Client: The target is a CopC domain-containing protein from Alphaproteobacteria: MATKLPRALLFSILVSTLFWPSQAAAHAIVVASSPQPRQIVSQSELEIELRFNSRIDRARSRLTLLGPDGAPKALALKDTGVGERLEASAKGLEKGAYRLLWQALSVDGHVTHGEIPFEVER

The starting minibinder is: EEYYFDEEIYEELYEIFGDELDEVLENYKGTPLYYKRYKDSDGKYIYFFYPEDDPDDWFMLVA

The two are predicted to dock like this:
């Protein structure tokens, strides 16, 4: 059981490394945001901008805002072409804790997601 | 209001999203999914899909 299996396993591992994830690892992640994580803002209208580490398909990417009541609201993206930023506006913000949910489709076809918490005062 | 993702909801969403739905579901091939649906103040529907055993592996679609 043990004699030939280790060599076959090692050969399979070497073949697998020829397709290493770095060629498919163009995952889009947020590298800068406005609002920043846990930022406190004082206005009921907010310009939102997320900058990504790679190019994304904005038409197939999404921004959704969760307010203090937990109900999500889809935000309209300002642009629909390929780019490195998602931009939107939010209006009518009430006081409370928010979570900005983002989902990005990289031009490589990988979908990633995350969230950015912030608060509204006044 | 968590729901099981079945053939009925698949057919409904495919009429809206077409091949985009199939592309997303390929990442979850063979895994049972649940979903939640919300209607926002502008009348858009927001769907979150996720495996029962890994809710952090969610995906959203907006109609």
């Amino acid at each position: 059981m043990a004699t030939k299996l280790p060599r076959a396993l090692l050969f399979s591992i070497l073949v697998s490394t020829l397709f290493w994830p770095s060629q498919a690892a163009a995952h889009a992640i947020v590298v800068a945001s406005s609002p920043q994580p846990r930022q406190i803002v004082s206005q009921s209208e907010l310009e939102i901008e997320l900058r990504f580490n790679s190019r994304i398909d904005r038409a197939r990417s999404r921004l959704t805002l969760l307010g203090p009541d937990g109900a999500p609201k889809a935000l309209a993206l300002k642009d629909t072409g390929v780019g490195e930023r998602l931009e939107a506006s939010a209006k009518g913000l009430e006081k409370g804790a928010y979570r900005l949910l983002w989902q990005a489709l990289s031009v490589d076809g990988h979908v990633t997601h995350g969230e950015i918490p912030f608060e509204v005062e006044r | 209001e968590e729901y099981y993702f079945d053939e009925e909801i698949y057919e409904e969403l495919y009429e809206i999203f077409g091949d985009e739905l199939d592309e997303v579901l390929e990442n979850y091939k063979g895994t049972p999914l649940y979903y939640k649906r919300y209607k926002d103040s502008d009348g858009k529907y927001i769907y979150f899909f996720y495996p029962e055993d890994d809710p952090d592996d969610w995906f959203m679609l907006v109609a």

Consultant: All structures and binding outcomes here are computational estimates, and none has been measured.

Client: What happens with leucine in place of the binder's Val24 and isoleucine in place of its Lys44?

Consultant: Val24 has no stable target contact, and Lys44 only grazes target Ala74. The candidate outperforms the start in silico and becomes the parent sequence. Leu24, on the second helix, reaches target Val111, while Ile44, on the second strand, rests against Ala74. Either nonpolar contact could contribute.

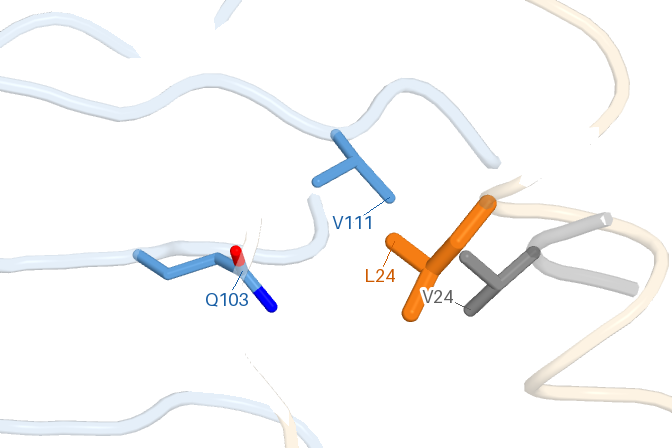
Leucine in place of Val24 near target Gln103 and Val111, with the old side chain gray, the new one orange and target residues blue. Each close-up shows one of several predicted models, with close polar atoms joined by dashes; the text goes by what most predictions agree on, which may be fewer bonds.

Client: And valine in place of Glu20?

Consultant: This helical glutamate lies against target Arg60 and forms a salt bridge with target Arg62. The candidate ranks lower. Valine keeps only the Arg60 contact, perhaps offering too little in exchange for the bridge.

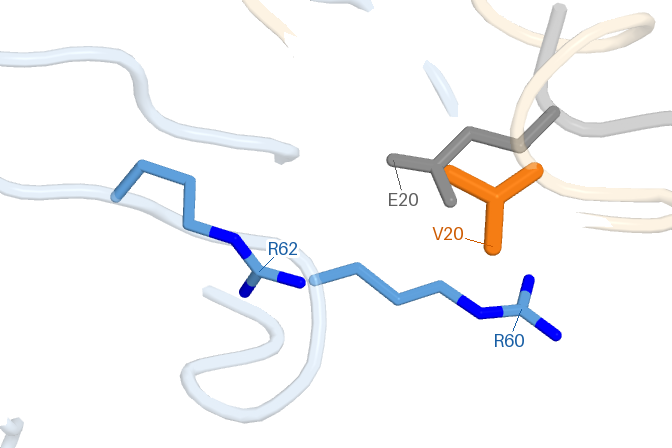
Valine in place of Glu20, with target Arg60 and Arg62.

Client: Lysine in place of Glu26?

Consultant: Glu26, on the same helix, makes no lasting target contact. The change is predicted to be neutral and is not kept. Lysine makes none either, which probably explains the tolerance.

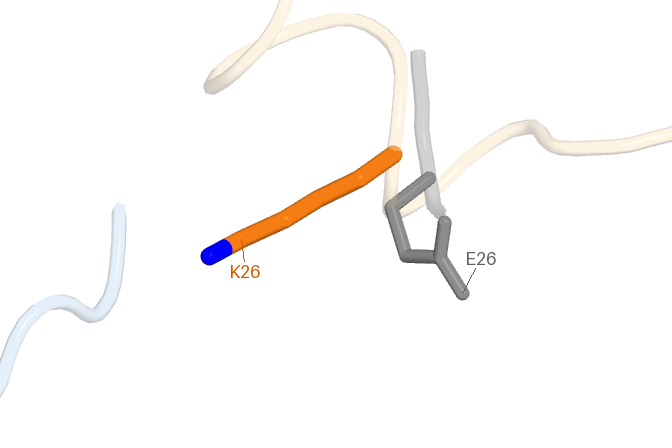
Lysine in place of Glu26, with no target residue close enough to show.

Client: Tryptophan in place of Val62?

Consultant: Val62, on the third strand, sits against target Arg62. The change is predicted to diminish binding sharply. No reliable binding arrangement emerges, possibly because the large ring cannot fit.

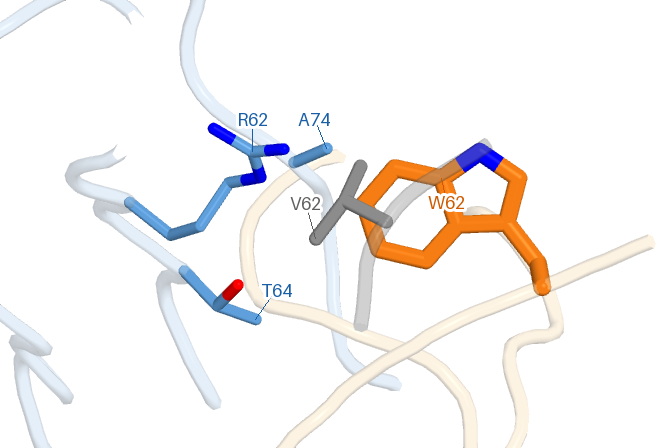
Tryptophan in place of Val62, overlaid on the parent's pose, with target Arg62, Thr64 and Ala74.

Client: What about isoleucine in place of Asp40?

Consultant: From the first strand, Asp40 touches target Lys73 and hydrogen-bonds to the backbone of target Ala74. This candidate ranks far lower, and its placement is uncertain. Isoleucine's side chain cannot hydrogen-bond, which may remove an anchor.

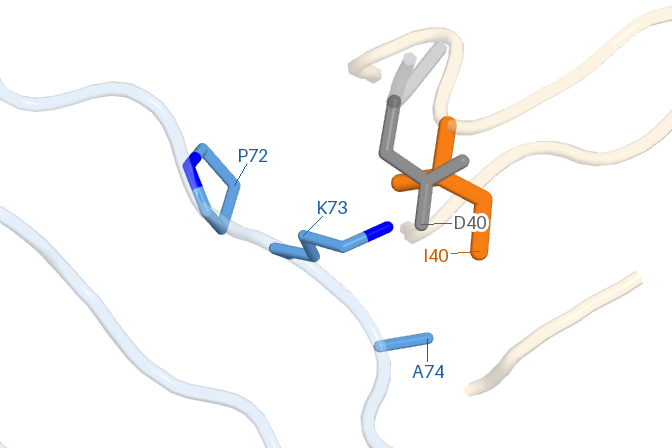
Isoleucine in place of Asp40, overlaid on the parent's pose, with target Pro72, Lys73 and Ala74.

Client: Tyrosine in place of Trp58?

Consultant: This loop tryptophan contacts target Leu101 and His113, with a backbone hydrogen bond to the latter. A much weaker binder is expected. Tyrosine retains only the packing against His113, and binder Leu24 and Met60 also lose contacts, suggesting that the larger ring helps seat the surrounding interface.

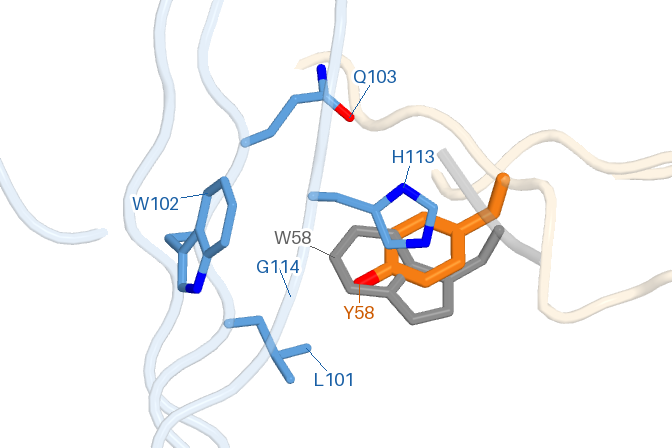
Tyrosine in place of Trp58, with target residues including Leu101 and His113.

Client: Glutamine in place of both Glu20 and Asp42?

Consultant: They form salt bridges with target Arg62 and Lys73, respectively. The pair is predicted to be strongly deleterious. Gln20 only brushes target Arg60 and Arg62, while Gln42, in a loop, touches Lys73 and hydrogen-bonds to the backbone of target Ala74. Losing both charge pairs may be responsible, though their shares are unknown.

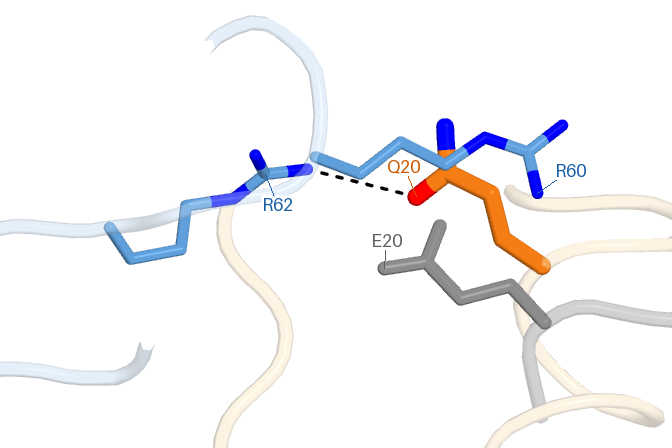
Glutamine in place of Glu20, with target Arg60 and Arg62.

Client: Threonine in place of Asp57?

Consultant: Asp57 is a loop residue just within reach of target His113. The candidate underperforms in silico. Threonine makes the same marginal contact, so the contacts offer no explanation.

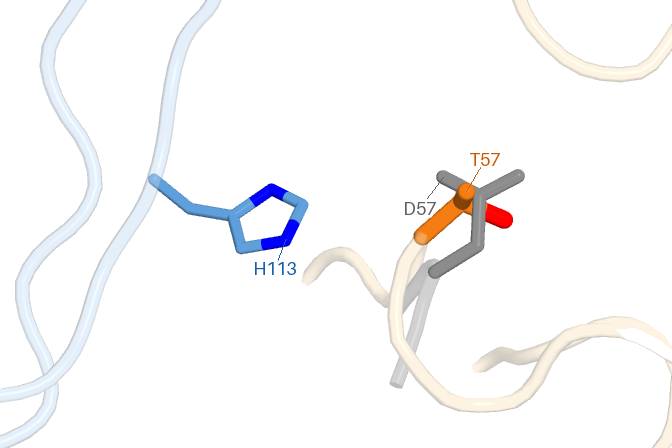
Threonine in place of Asp57, with target His113.

Client: How does isoleucine in place of Glu23 fare?

Consultant: Glu23, on the second helix, forms a salt bridge with target Arg60. The change is predicted to boost binding and enters the parent sequence. Ile23 only skims target Arg60, Leu105 and Val111, and binder Glu20 stops packing against Arg60. A nonpolar side chain may suit this partly hydrophobic patch, but such light contacts explain little.

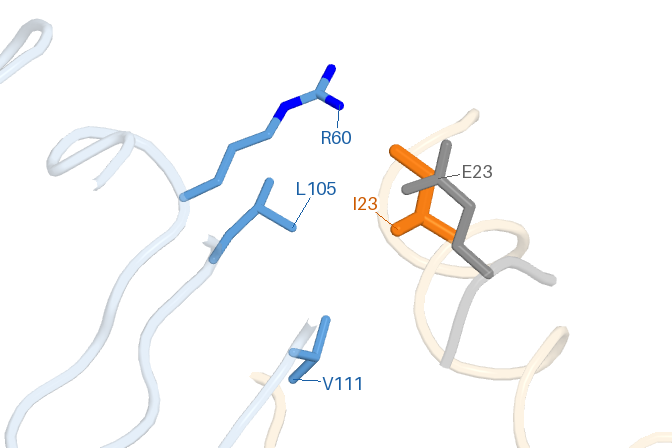
Isoleucine in place of Glu23, with target Arg60, Leu105 and Val111.

Client: Tyrosine in place of Asp56?

Consultant: Asp56, in a loop, hydrogen-bonds through its backbone to target His113. The candidate ranks about level, so the parent sequence stays. The bond persists, presumably because it needs no particular side chain.

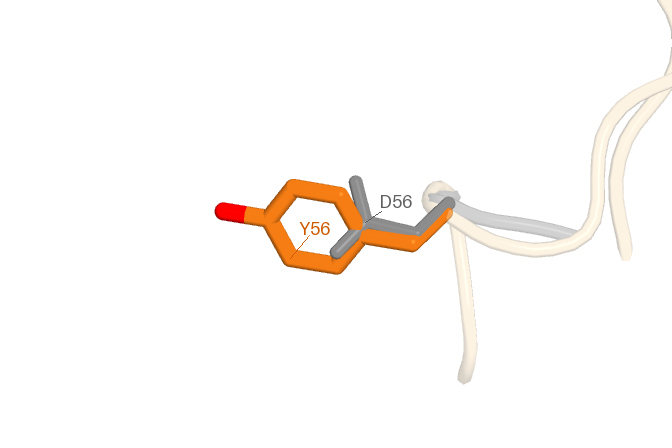
Tyrosine in place of Asp56, with no target residue near enough to draw.

Client: Asparagine in place of Asp56, together with proline in place of Val62?

Consultant: The originals supply that backbone bond and the packing against target Arg62, respectively. This candidate underperforms badly in silico. Asn56 scarcely reaches target His113, while Pro62 still meets Arg62. Proline may distort the strand, but this pair alone cannot assign the blame.

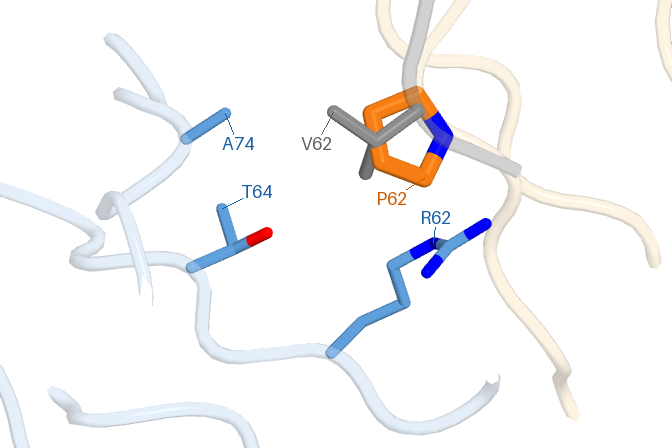
Proline in place of Val62, with target Arg62, Thr64 and Ala74.

Client: Phenylalanine in place of Leu24, with valine in place of Thr31?

Consultant: Leu24 touches target Val111, while Thr31, in a loop, has no regular target partner. Together the changes are predicted to be neutral, and neither is kept. Phe24 contacts target Gln103 as well as Val111, and Val31 stays out of contact. Extra contact need not bring a gain.

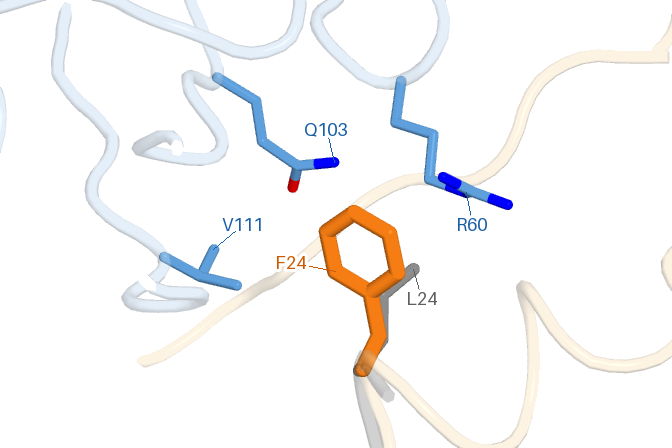
Phenylalanine in place of Leu24, with target Arg60, Gln103 and Val111.

Client: Isoleucine in place of Glu20, plus lysine in place of Glu26?

Consultant: Glu20 still pairs with target Arg62, and Glu26 is outside the interface. The candidate ranks higher, and both changes join the parent sequence. Ile20 gives up the bridge and leans on target Arg60, while Lys26 finds no target partner. Lysine's earlier neutrality points tentatively to Ile20. Its greater size than valine, or having binder Ile23 nearby, may make the difference.

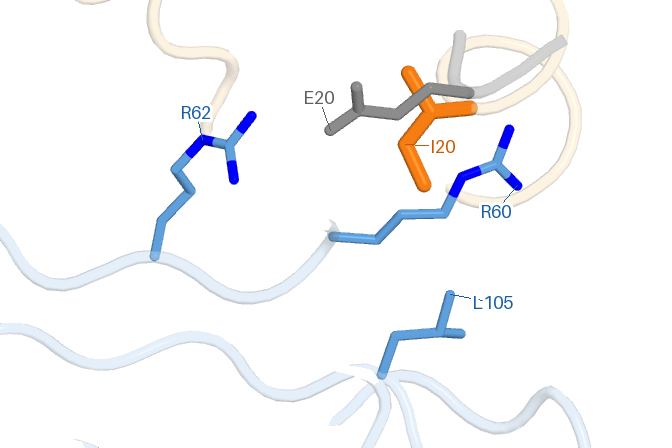
Isoleucine in place of Glu20, with target Arg60, Arg62 and Leu105.

Client: What about glutamate in place of Ile23 and lysine in place of Ile44?

Consultant: Ile23 lightly touches target Arg60, Leu105, Gly109 and Val111, and Ile44 rests on target Ala74. Restoring these starting residues is predicted to diminish binding greatly. Glu23 now holds no stable contact and Lys44 merely grazes Ala74, suggesting that one or both sites prefer a nonpolar residue.

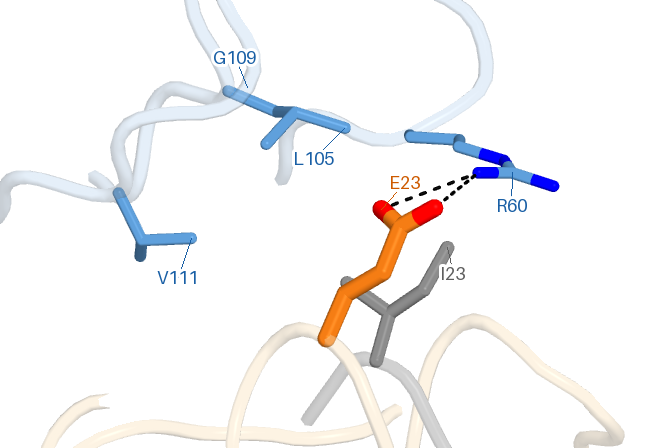
Glutamate in place of Ile23, with target Arg60, Leu105, Gly109 and Val111.

Client: Proline in place of Ile23 and valine in place of Ile46?

Consultant: Ile23 has those light contacts, while Ile46, on the second strand, spans target Pro72, Lys73 and Ala74. The candidate ranks far lower. Val46 keeps only Pro72, and Pro23 brushes target Gly109 and Val111. Shorter reach, a helix disturbed by proline, or both could account for it.

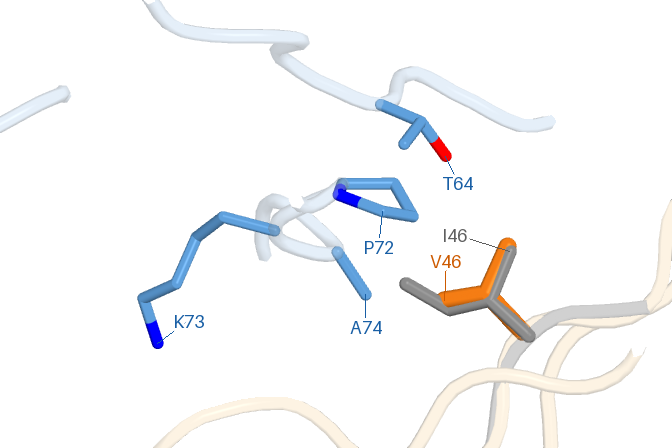
Valine in place of Ile46, with target Thr64, Pro72, Lys73 and Ala74.

Client: And tyrosine in place of Ile46?

Consultant: Ile46 covers that same target stretch, Pro72 to Ala74. This is expected to be a far weaker binder. It cannot be placed reliably on the target, perhaps because the ring is too bulky.

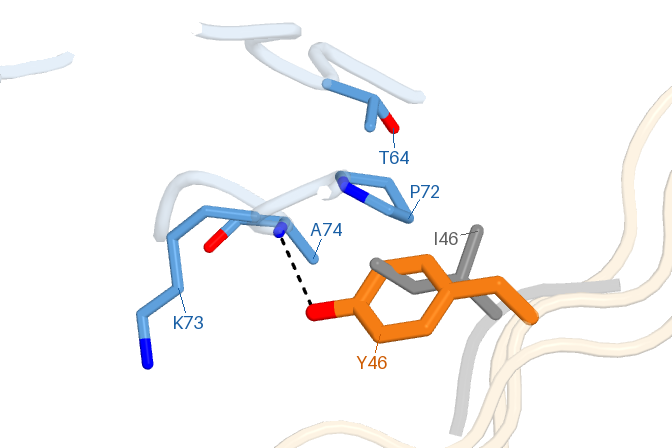
Tyrosine in place of Ile46, with target Thr64, Pro72, Lys73 and Ala74.

Client: Tyrosine in place of Asp19?

Consultant: In the parent sequence, Asp19 on the second helix forms a salt bridge with target Arg60. The change is predicted to be deleterious. Tyrosine finds no lasting contact, so the likely cost is an unreplaced charge pair.

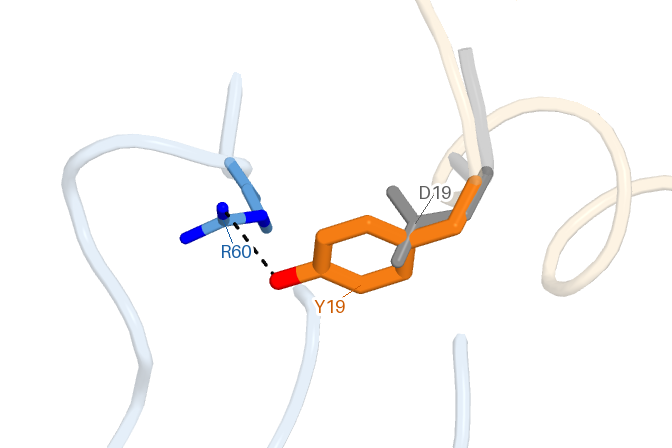
Tyrosine in place of Asp19, with target Arg60.

Client: Proline in place of Leu24 and serine in place of Asp40?

Consultant: Leu24 meets target Val111, and Asp40 engages target Lys73 and the Ala74 backbone. The candidate underperforms severely in silico, with no trustworthy model of the complex. Proline may break the helix, and serine may not reproduce aspartate's hydrogen bond, but their effects cannot be separated.

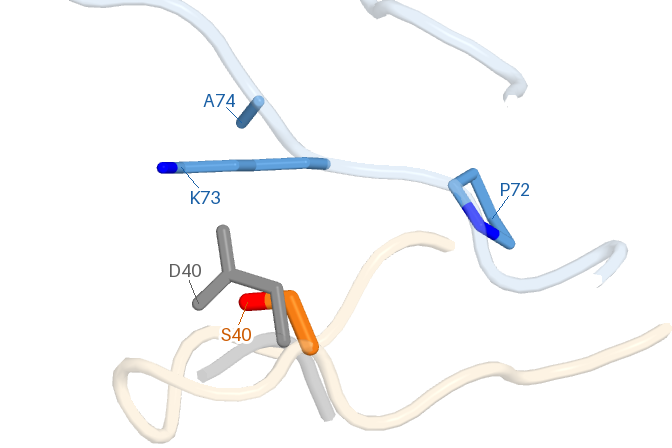
Serine in place of Asp40, with target Pro72, Lys73 and Ala74.

Client: Proline in place of Val62, by itself?

Consultant: Val62 still lies against target Arg62. The candidate ranks much lower. Proline keeps that contact, so lost packing does not explain the drop. Its rigid ring and missing backbone NH probably suit the strand poorly, which could also explain the earlier result alongside Asn56.

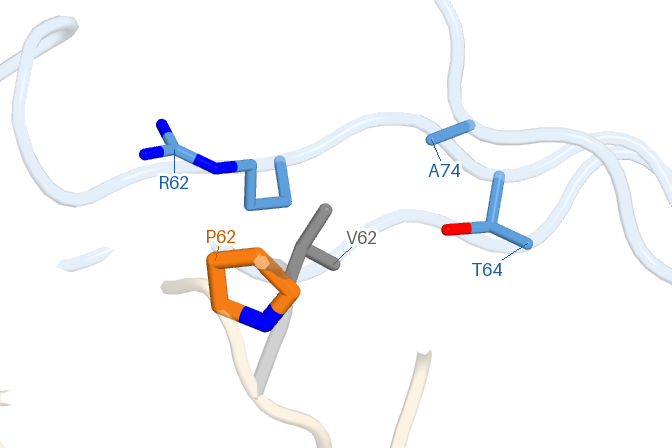
Proline in place of Val62, with target Arg62, Thr64 and Ala74.

Client: Which design is best overall?

Consultant: The parent sequence carrying Ile20, Ile23, Leu24, Lys26 and Ile44: EEYYFDEEIYEELYEIFGDILDILLKNYKGTPLYYKRYKDSDGIYIYFFYPEDDPDDWFMLVA

It ranks far higher than the start, and its interface is predicted with confidence.

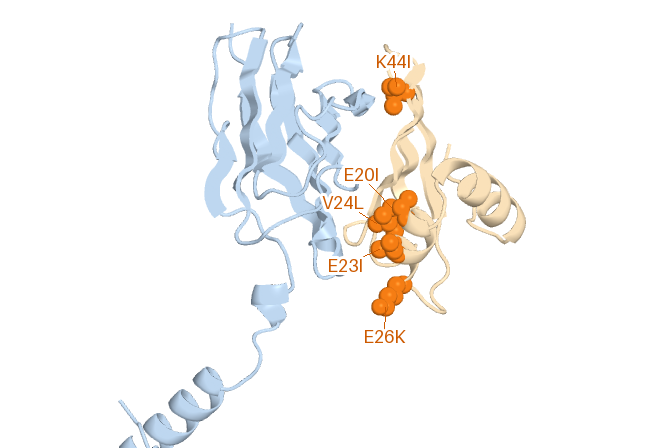
The final complex, with the target pale blue, the binder pale orange and side chains that differ from the start as orange spheres.

Client: So what does this target want from a binder?

Consultant: The predictions favor closely fitting hydrophobic side chains over its strands. Binder Tyr38, Ile44, Ile46 and Phe48 cover the target from Pro72 to Ala74, and binder Trp58 spans target Leu101 and His113. Binder Met60 contacts target Arg62, Thr64, Trp102 and Gln103, with a backbone hydrogen bond to the last, though no candidate varies Met60, Tyr38 or Phe48.

On the binder's second helix, they favor Ile20 and Ile23 near target Arg60, and leucine or possibly phenylalanine at position 24 against target Val111. Acidic residues appear useful at particular sites: binder Asp19 and Asp42 pair with target Arg60 and Lys73, respectively, and binder Asp40 bonds to the backbone of target Ala74. Binder position 26 tolerates a charge reversal, and position 56 accepts tyrosine with its backbone bond intact.

The predictions argue against bulky rings at binder positions 46 and 62, a smaller ring at 58, a hydrophobic replacement for Asp19 or Asp40, and proline in the third strand or, less certainly, the second helix.